# A helical minibinder against a phage anti-repressor protein

The surface that this minibinder covered on its target, a phage anti-repressor protein, was largely hydrophobic. On one side, strands presented a group of phenylalanines next to an acidic loop. On the other, helices offered leucines, isoleucines and aromatic rings, bordered by a short C-terminal tail.

Target sequence: MENQLMFNFEGESVRTVVKDNQTYFVGNEVAKILGYSNYRNAINNHAEDEDKLRTQIRYAGQLRNVTLINESGLYSLIFSSKLE

Starting binder sequence: MKRKLKIAATIALLLFAQFIKDPKKYEKVQKNISKARKKAEKASKKKALKVLKKEIMKIAKKEVKSKKLEKILDKLFDIMEKN

A model of the two together, with the target as the first chain:
């Protein structure tokens, strides 16, 4: 069962999920914060397969497909981003 | 520079949240990180990210006292500085 928490800071939000005793971040939400225009491509291009997990989480009563990323995937997205 | 500082502060708070279970402490840390971001915005663009790192590391040492969190935050700022 998913253990998810929503975090909000200064108008940004990221959901975290604990699955199999490991903390994940919702990759699309991280990519949005980092300013990627196409967060699916960002995740596919910059996060390694072992750092991501495709799964479903409950959002507003509906199951939604998401890609979760671990801490390493988070850093890969940050490293590849153009933050100006 | 302001956007980069906001992103770094947001991700730092996300990492702090993994180590804080007390809602009152989380709120305190959140407020202190917001203040750190604002302080860093007043610094020169050359120094801003280093100011933010210094303030965030102070918060981690004072409020959480976790060597694991400190290592994670140090890595975050190393990546942000090279970006």
């Amino acid at each position: 069962m998913e253990n998810q928490l929503m975090f909000n800071f200064e108008g940004e939000s990221v959901r975290t999920v604990v699955k199999d005793n490991q903390t994940y971040f919702v990759g699309n939400e991280v990519a949005k914060i980092l300013g990627y225009s196409n967060y699916r491509n960002a995740i596919n291009n910059h996060a390694e397969d072992e750092d991501k997990l495709r799964t479903q989480i409950r959002y507003a009563g509906q199951l939604r497909n998401v890609t979760l990323i671990n801490e390493s995937g988070l850093y890969s997205l940050i490293f590849s981003s153009k933050l100006e | 520079m302001k956007r980069k500082l906001k992103i770094a502060a947001t991700i730092a708070l996300l990492l702090f949240a993994q180590f804080i279970k007390d809602p009152k402490k989380y709120e305190k840390v959140q407020k202190n990180i917001s203040k750190a971001r604002k302080k860093a915005e007043k610094a020169s663009k050359k120094k801003a990210l280093k100011v933010l790192k210094k303030e965030i590391m102070k918060i981690a040492k004072k409020e959480v006292k976790s060597k694991k969190l400190e290592k994670i935050l140090d890595k975050l700022f190393d990546i942000m500085e090279k970006n």

The first helix of the 83-residue binder lay across both regions. Its second helix met target Phe7, Phe9 and Glu10, while its fourth rested against target Tyr75, Ile78 and Phe79.

Each variant below carried one substitution and was compared with the baseline, meaning the best design up to that point. All structures and outcomes were computed, and none was confirmed by experiment.

## The borders of the interface

Gln30Lys, in the binder's second helix, was predicted to leave binding about the same. Glutamine had donated a hydrogen bond to the backbone of target Asn8 and leaned against target Phe9. Lysine, which also carries a donor at the end of a flexible chain, did both as well. The starting design remained the baseline.

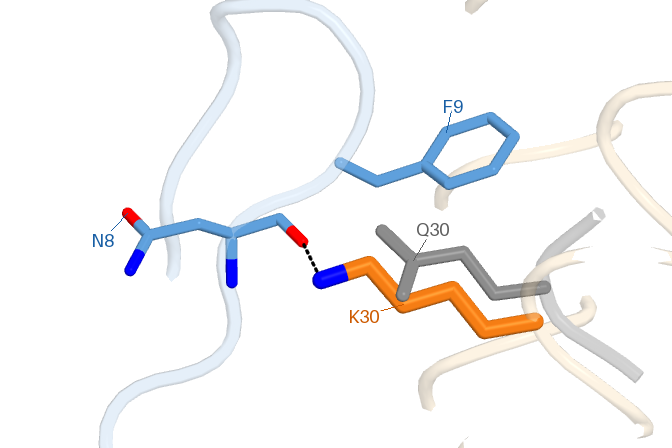
Gln30Lys is shown with the old side chain in gray, the new one in orange, and target Asn8 and Phe9 in blue. Throughout, dashed lines are the polar contacts of just the one model drawn; the text goes by what most predictions agree on, which may be fewer bonds.

Arg3Tyr, near the start of the first helix, was predicted to impair binding. Arginine had reached the backbone of target Leu34 with a hydrogen bond, whereas the tyrosine could not be placed reliably. Loss of that bond was a plausible cause, although the uncertain position of the ring limited any explanation. Arg3 was retained.

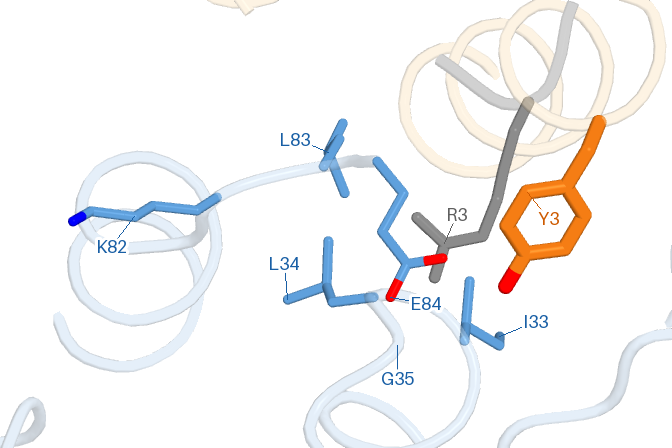
Arg3Tyr is shown near target Ile33, Leu34, Gly35 and the tail from Lys82 to Glu84.

In the fourth helix, Ile72Phe made little difference to the modelled interaction. The isoleucine's contact with target Glu71 disappeared, but the backbone hydrogen bond to target Tyr75 survived. A backbone bond needs no particular side chain, which may explain why the ring was tolerated. The substitution was not kept.

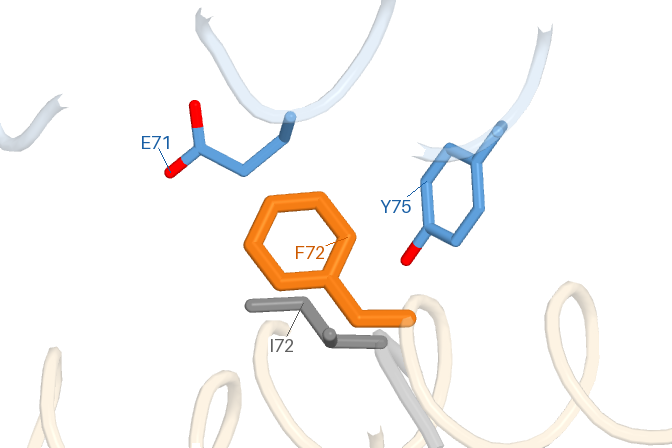
Ile72Phe is shown beside target Glu71 and Tyr75.

## The first helix across the target's helices and strands

Ile7Ala was predicted to boost binding greatly. Isoleucine had touched target Ile33, Leu34 and Leu83, and alanine reached only Ile33. However, new contacts appeared elsewhere: binder Met1 formed a backbone-to-backbone hydrogen bond with target Glu84, binder Arg3 met target Leu83, and binder Met80 met target Ile78. The bulky, branched isoleucine had probably held the surfaces apart, so that trimming it let other residues settle into place. This variant became the baseline.

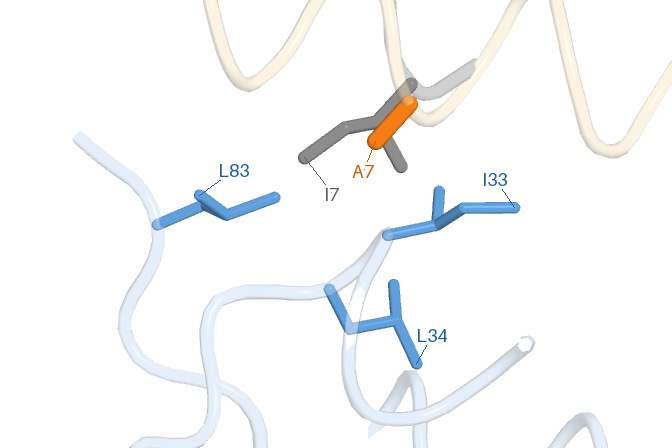
Ile7Ala is shown with target Ile33, Leu34 and Leu83.

With Gln18Ala, farther along the same helix, the modelled interaction got much weaker. In the baseline, glutamine both touched target Thr23 and hydrogen-bonded to it, while alanine kept only the touch. The contacts of binder Met1 and Arg3 with the target's tail were lost too, as was that of binder Ile79 with target Ile78. The polar side chain may have helped to seat the whole helix, and it stayed.

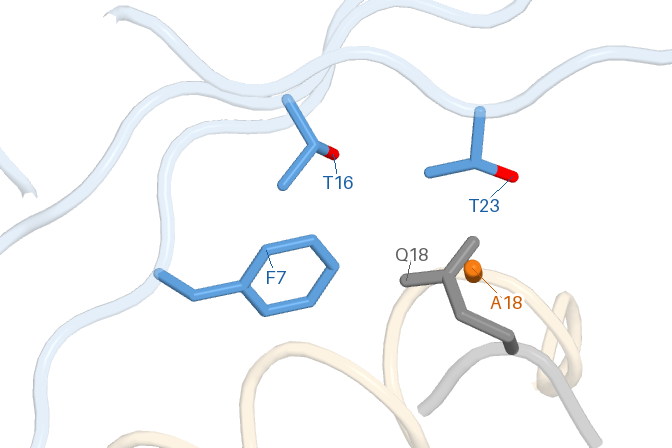
Gln18Ala is shown near target Phe7, Thr16 and Thr23.

The Lys4Ala variant was predicted to bind worse and was set aside. Either residue could lie against target Leu83, so the local contacts did not explain the result. Farther away, binder Ile11 lost target Leu34 and binder Ile72 lost target Glu71, suggesting that the shorter side chain had altered how the binder sat.

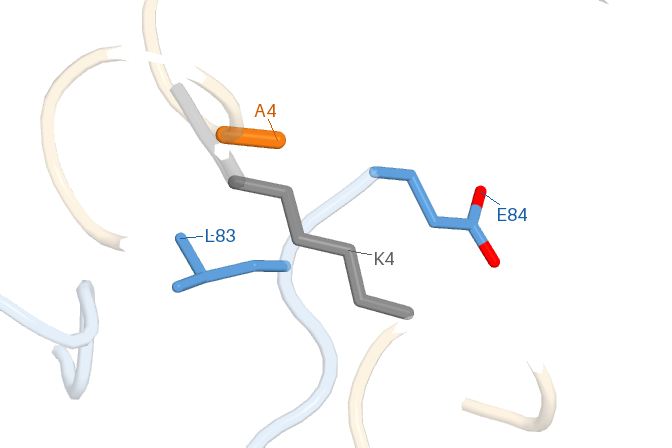
Lys4Ala is shown next to target Leu83 and Glu84.

Lys6Asp was predicted to diminish binding sharply. Lysine had lain along target Glu10 and Glu12 and hydrogen-bonded to the Glu10 backbone. Aspartate gave up these contacts and put a negative charge close to Glu10, making repulsion a likely contributor. Contacts also shifted elsewhere, with binder Leu14 leaving target Phe7 and binder Ser34 leaving target Phe9. The baseline kept its lysine.

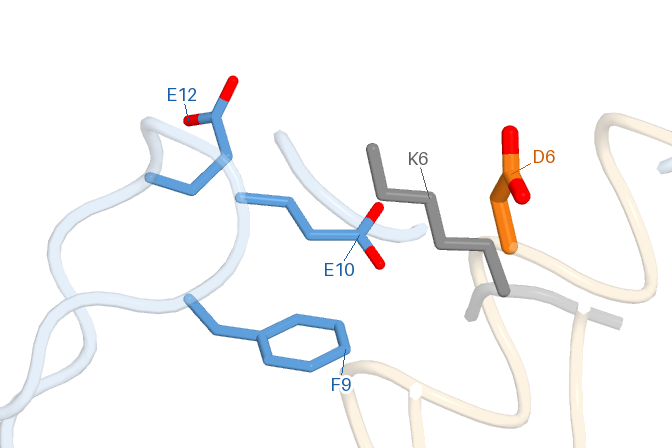
Lys6Asp is shown with target Phe9, Glu10 and Glu12.

Leu14Val was predicted to improve binding. This binder position faced a hydrophobic patch on the strands, formed by the target's Phe7, Val14 and Phe25, and leucine and valine both touched all of them. The shorter side chain may have fitted more comfortably, but the unchanged partners left the reason open. The substitution joined Ile7Ala in the baseline.

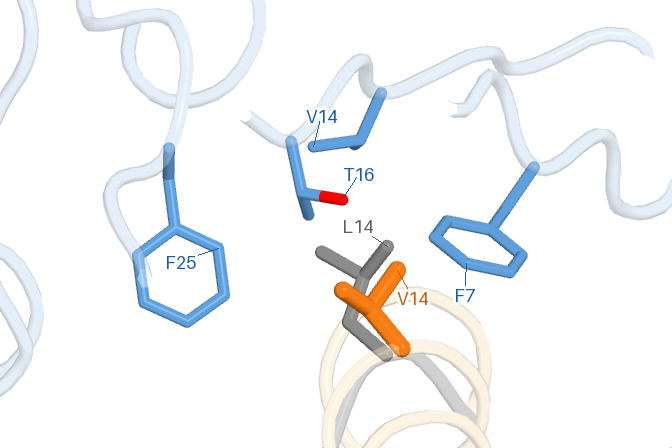
Binder Leu14Val is shown against the target's Phe7, Val14, Thr16 and Phe25.

At the neighbouring position, Leu13Met left predicted binding essentially unchanged. Methionine rested on target Phe9 as leucine had, consistent with their similar size and nonpolar character. Binder Gln30 gained a contact with that ring, while binder Lys6 lost target Glu12 and binder Gln18 lost its hydrogen bond to target Thr23. The substitution was not carried forward.

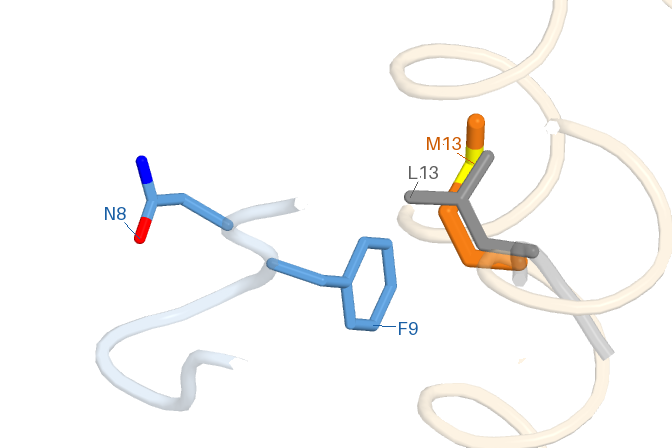
Leu13Met is shown beside target Asn8 and Phe9.

The modelled interaction got weaker with Thr10Ile. Threonine had touched target Phe9, and isoleucine extended this to target Glu12, Ser13, Val14 and Ile33. Additional contacts need not be favorable: in the middle of an interface, a larger side chain may crowd its neighbours, and this one also brought a nonpolar group up to polar residues. Thr10 stayed in the binder.

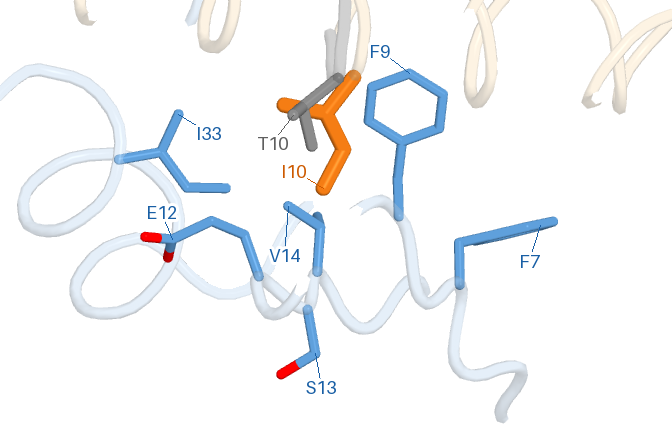
Thr10Ile is shown among target Phe7, Phe9, Glu12, Ser13, Val14 and Ile33.

Ala7Val was predicted to impair binding. Valine kept target Ile33 and reached target Leu83, as the original isoleucine had. Although some contacts formed elsewhere, binder Met1 lost its bond to target Glu84 and binder Arg3 lost target Leu83. Both had appeared with alanine, which supported the inference that a branched side chain here interfered with the fit against the tail. Alanine was retained.

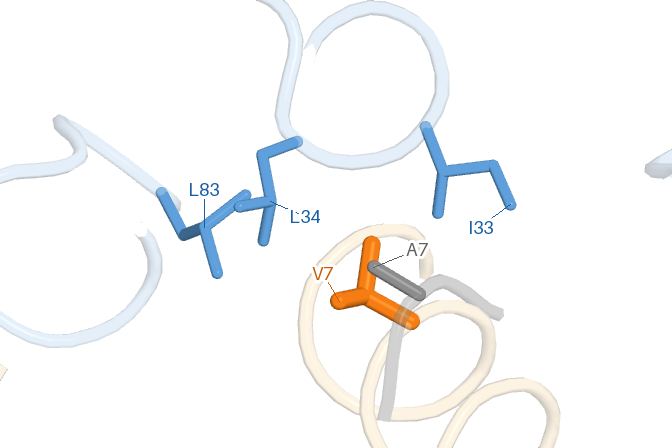
Ala7Val is shown with target Ile33, Leu34 and Leu83.

## The binder's termini and the target's C-terminal end

Asn83Gln, at the binder's C-terminus, was predicted to bind about as well as the baseline. Asparagine had hydrogen-bonded to the backbones of target Ile78 and Ser81. Glutamine, the same amide on a longer stem, still bonded to the Ile78 backbone and to Ser81, so the site seemed to accommodate either length. The baseline did not change.

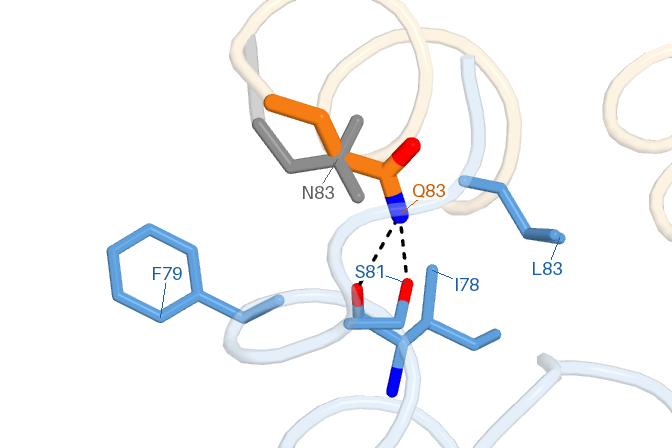
Asn83Gln is shown near target Ile78, Phe79, Ser81 and Leu83.

At the opposite terminus, Met1Ala had no clear effect on predicted binding. The hydrogen bond to target Glu84 ran between backbones and persisted with alanine, and binder Lys4 gained a contact with the same glutamate. The methionine side chain apparently contributed little, but with no advantage from removing it, Met1 stayed.

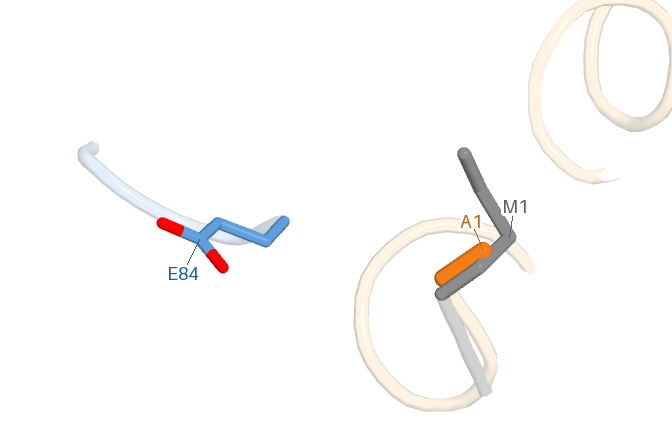
Met1Ala is shown beside target Glu84.

## The target's aromatic strand

The Leu13Tyr variant was predicted to bind better. Whereas leucine had touched only target Phe9, tyrosine spanned target Phe7 and Phe9. The accompanying changes at binder Lys6, Gln18 and Gln30 matched those seen with methionine, which had brought no gain. That comparison pointed to the broad ring and its reach to Phe7 as the likely advantage. Tyr13 entered the baseline alongside binder Ala7 and Val14.

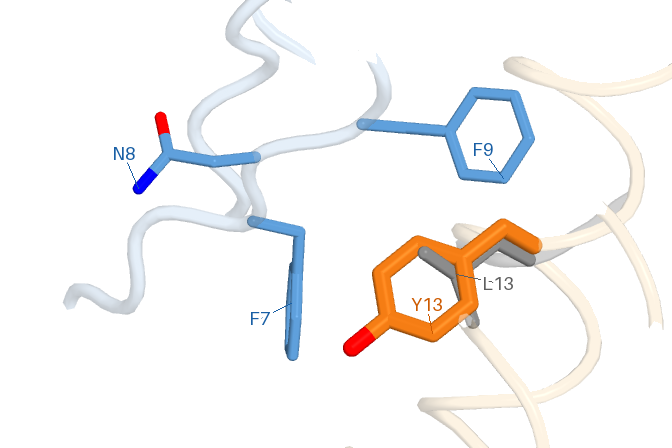
Leu13Tyr is shown with target Phe7, Asn8 and Phe9.

Gln30Lys, repeated on this baseline, again left the modelled interaction about as strong as before. Lysine reproduced the glutamine's hydrogen bond to the backbone of target Asn8 and its contact with target Phe9. Having a tyrosine on the same target strand evidently created no preference between them, and Gln30 remained.

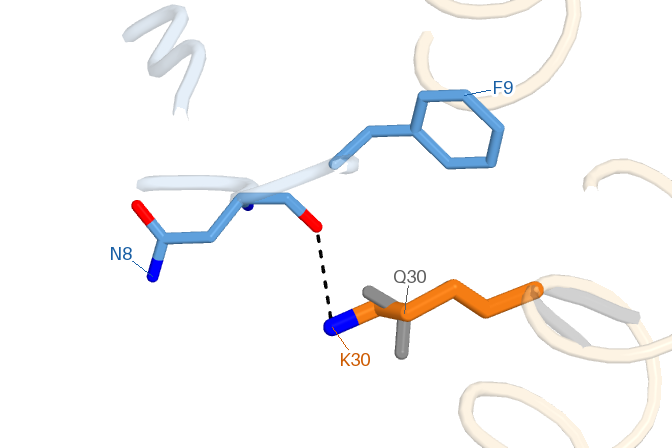
Gln30Lys is shown next to target Asn8 and Phe9.

## The target's tail and the helix before it

Met1Phe was predicted to impair binding severely. The backbone hydrogen bond to target Glu84 remained, and the ring now also lay against that residue. Elsewhere, binder Leu15 gained target Leu74, and binder Asn83 exchanged its packing against target Phe79 for a bond to that residue's backbone. A rigid, nonpolar ring may have suited the acidic tail poorly, but these contacts did not account for so large a loss. The variant was dropped.

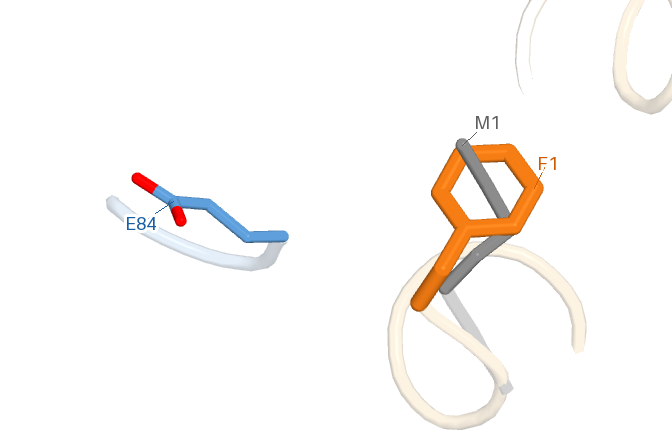
Met1Phe is shown beside target Glu84.

With Ile72Val, predicted binding held steady. Like phenylalanine earlier, valine lost the contact with target Glu71 and preserved the backbone hydrogen bond to target Tyr75. Since a larger and a smaller side chain behaved alike, size seemed to matter little here. The baseline kept Ile72.

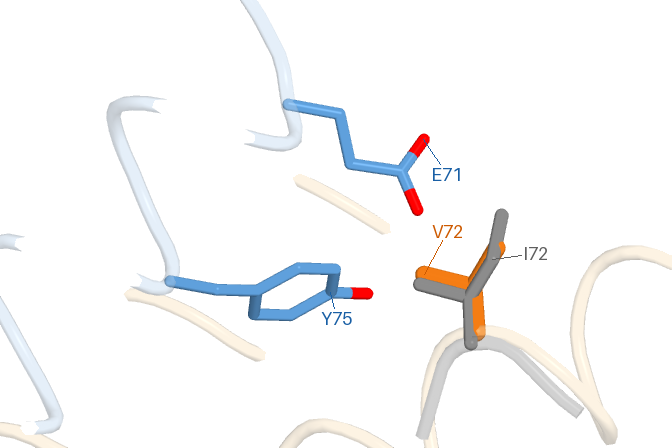
Ile72Val is shown with target Glu71 and Tyr75.

## The interface as a whole

The best design combined Ile7Ala, Leu14Val and Leu13Tyr, all in the first helix. It was predicted to bind far better than the starting design, and its interface was modelled with confidence.

Final binder sequence: MKRKLKAAATIAYVLFAQFIKDPKKYEKVQKNISKARKKAEKASKKKALKVLKKEIMKIAKKEVKSKKLEKILDKLFDIMEKN

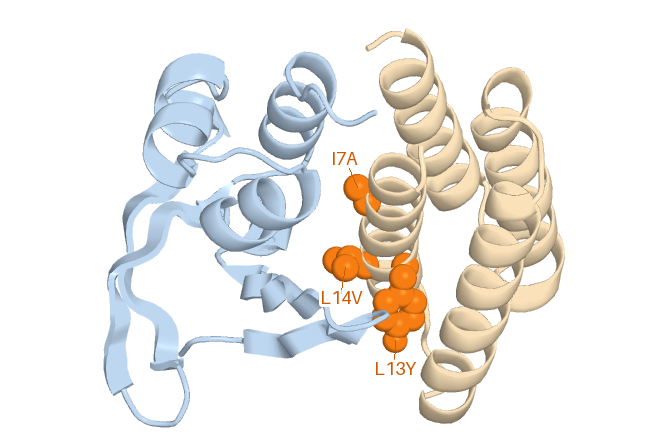
The final complex is shown with the target in pale blue, the binder in pale orange, and the side chains that differ from the start as orange spheres.

The predictions favored a first helix whose side chains were sized to the target's hydrophobic surface. That meant alanine at binder position 7 against target Ile33, threonine over isoleucine at 10, a compact valine at 14 against the strands, and an aromatic tyrosine at 13 across target Phe7 and Phe9. Binder Ile11 and Ile79 covered the target's helices, and binder Arg37 formed a salt bridge with target Glu10, although these positions were never varied.

Around this core, the predictions favored long polar side chains on the binder: Arg3 and Lys4 by the target's tail, Lys6 by the acidic loop, and Gln18 by target Thr23, even though its hydrogen bond was absent from the final design. Binder positions 30, 72 and 83 tolerated the replacements tried, all of which preserved hydrogen bonding. The changes to avoid, by these predictions, were extra bulk at 7 or 10, a negative charge at 6, truncation to alanine at 4 or 18, and an aromatic ring at 1 or 3.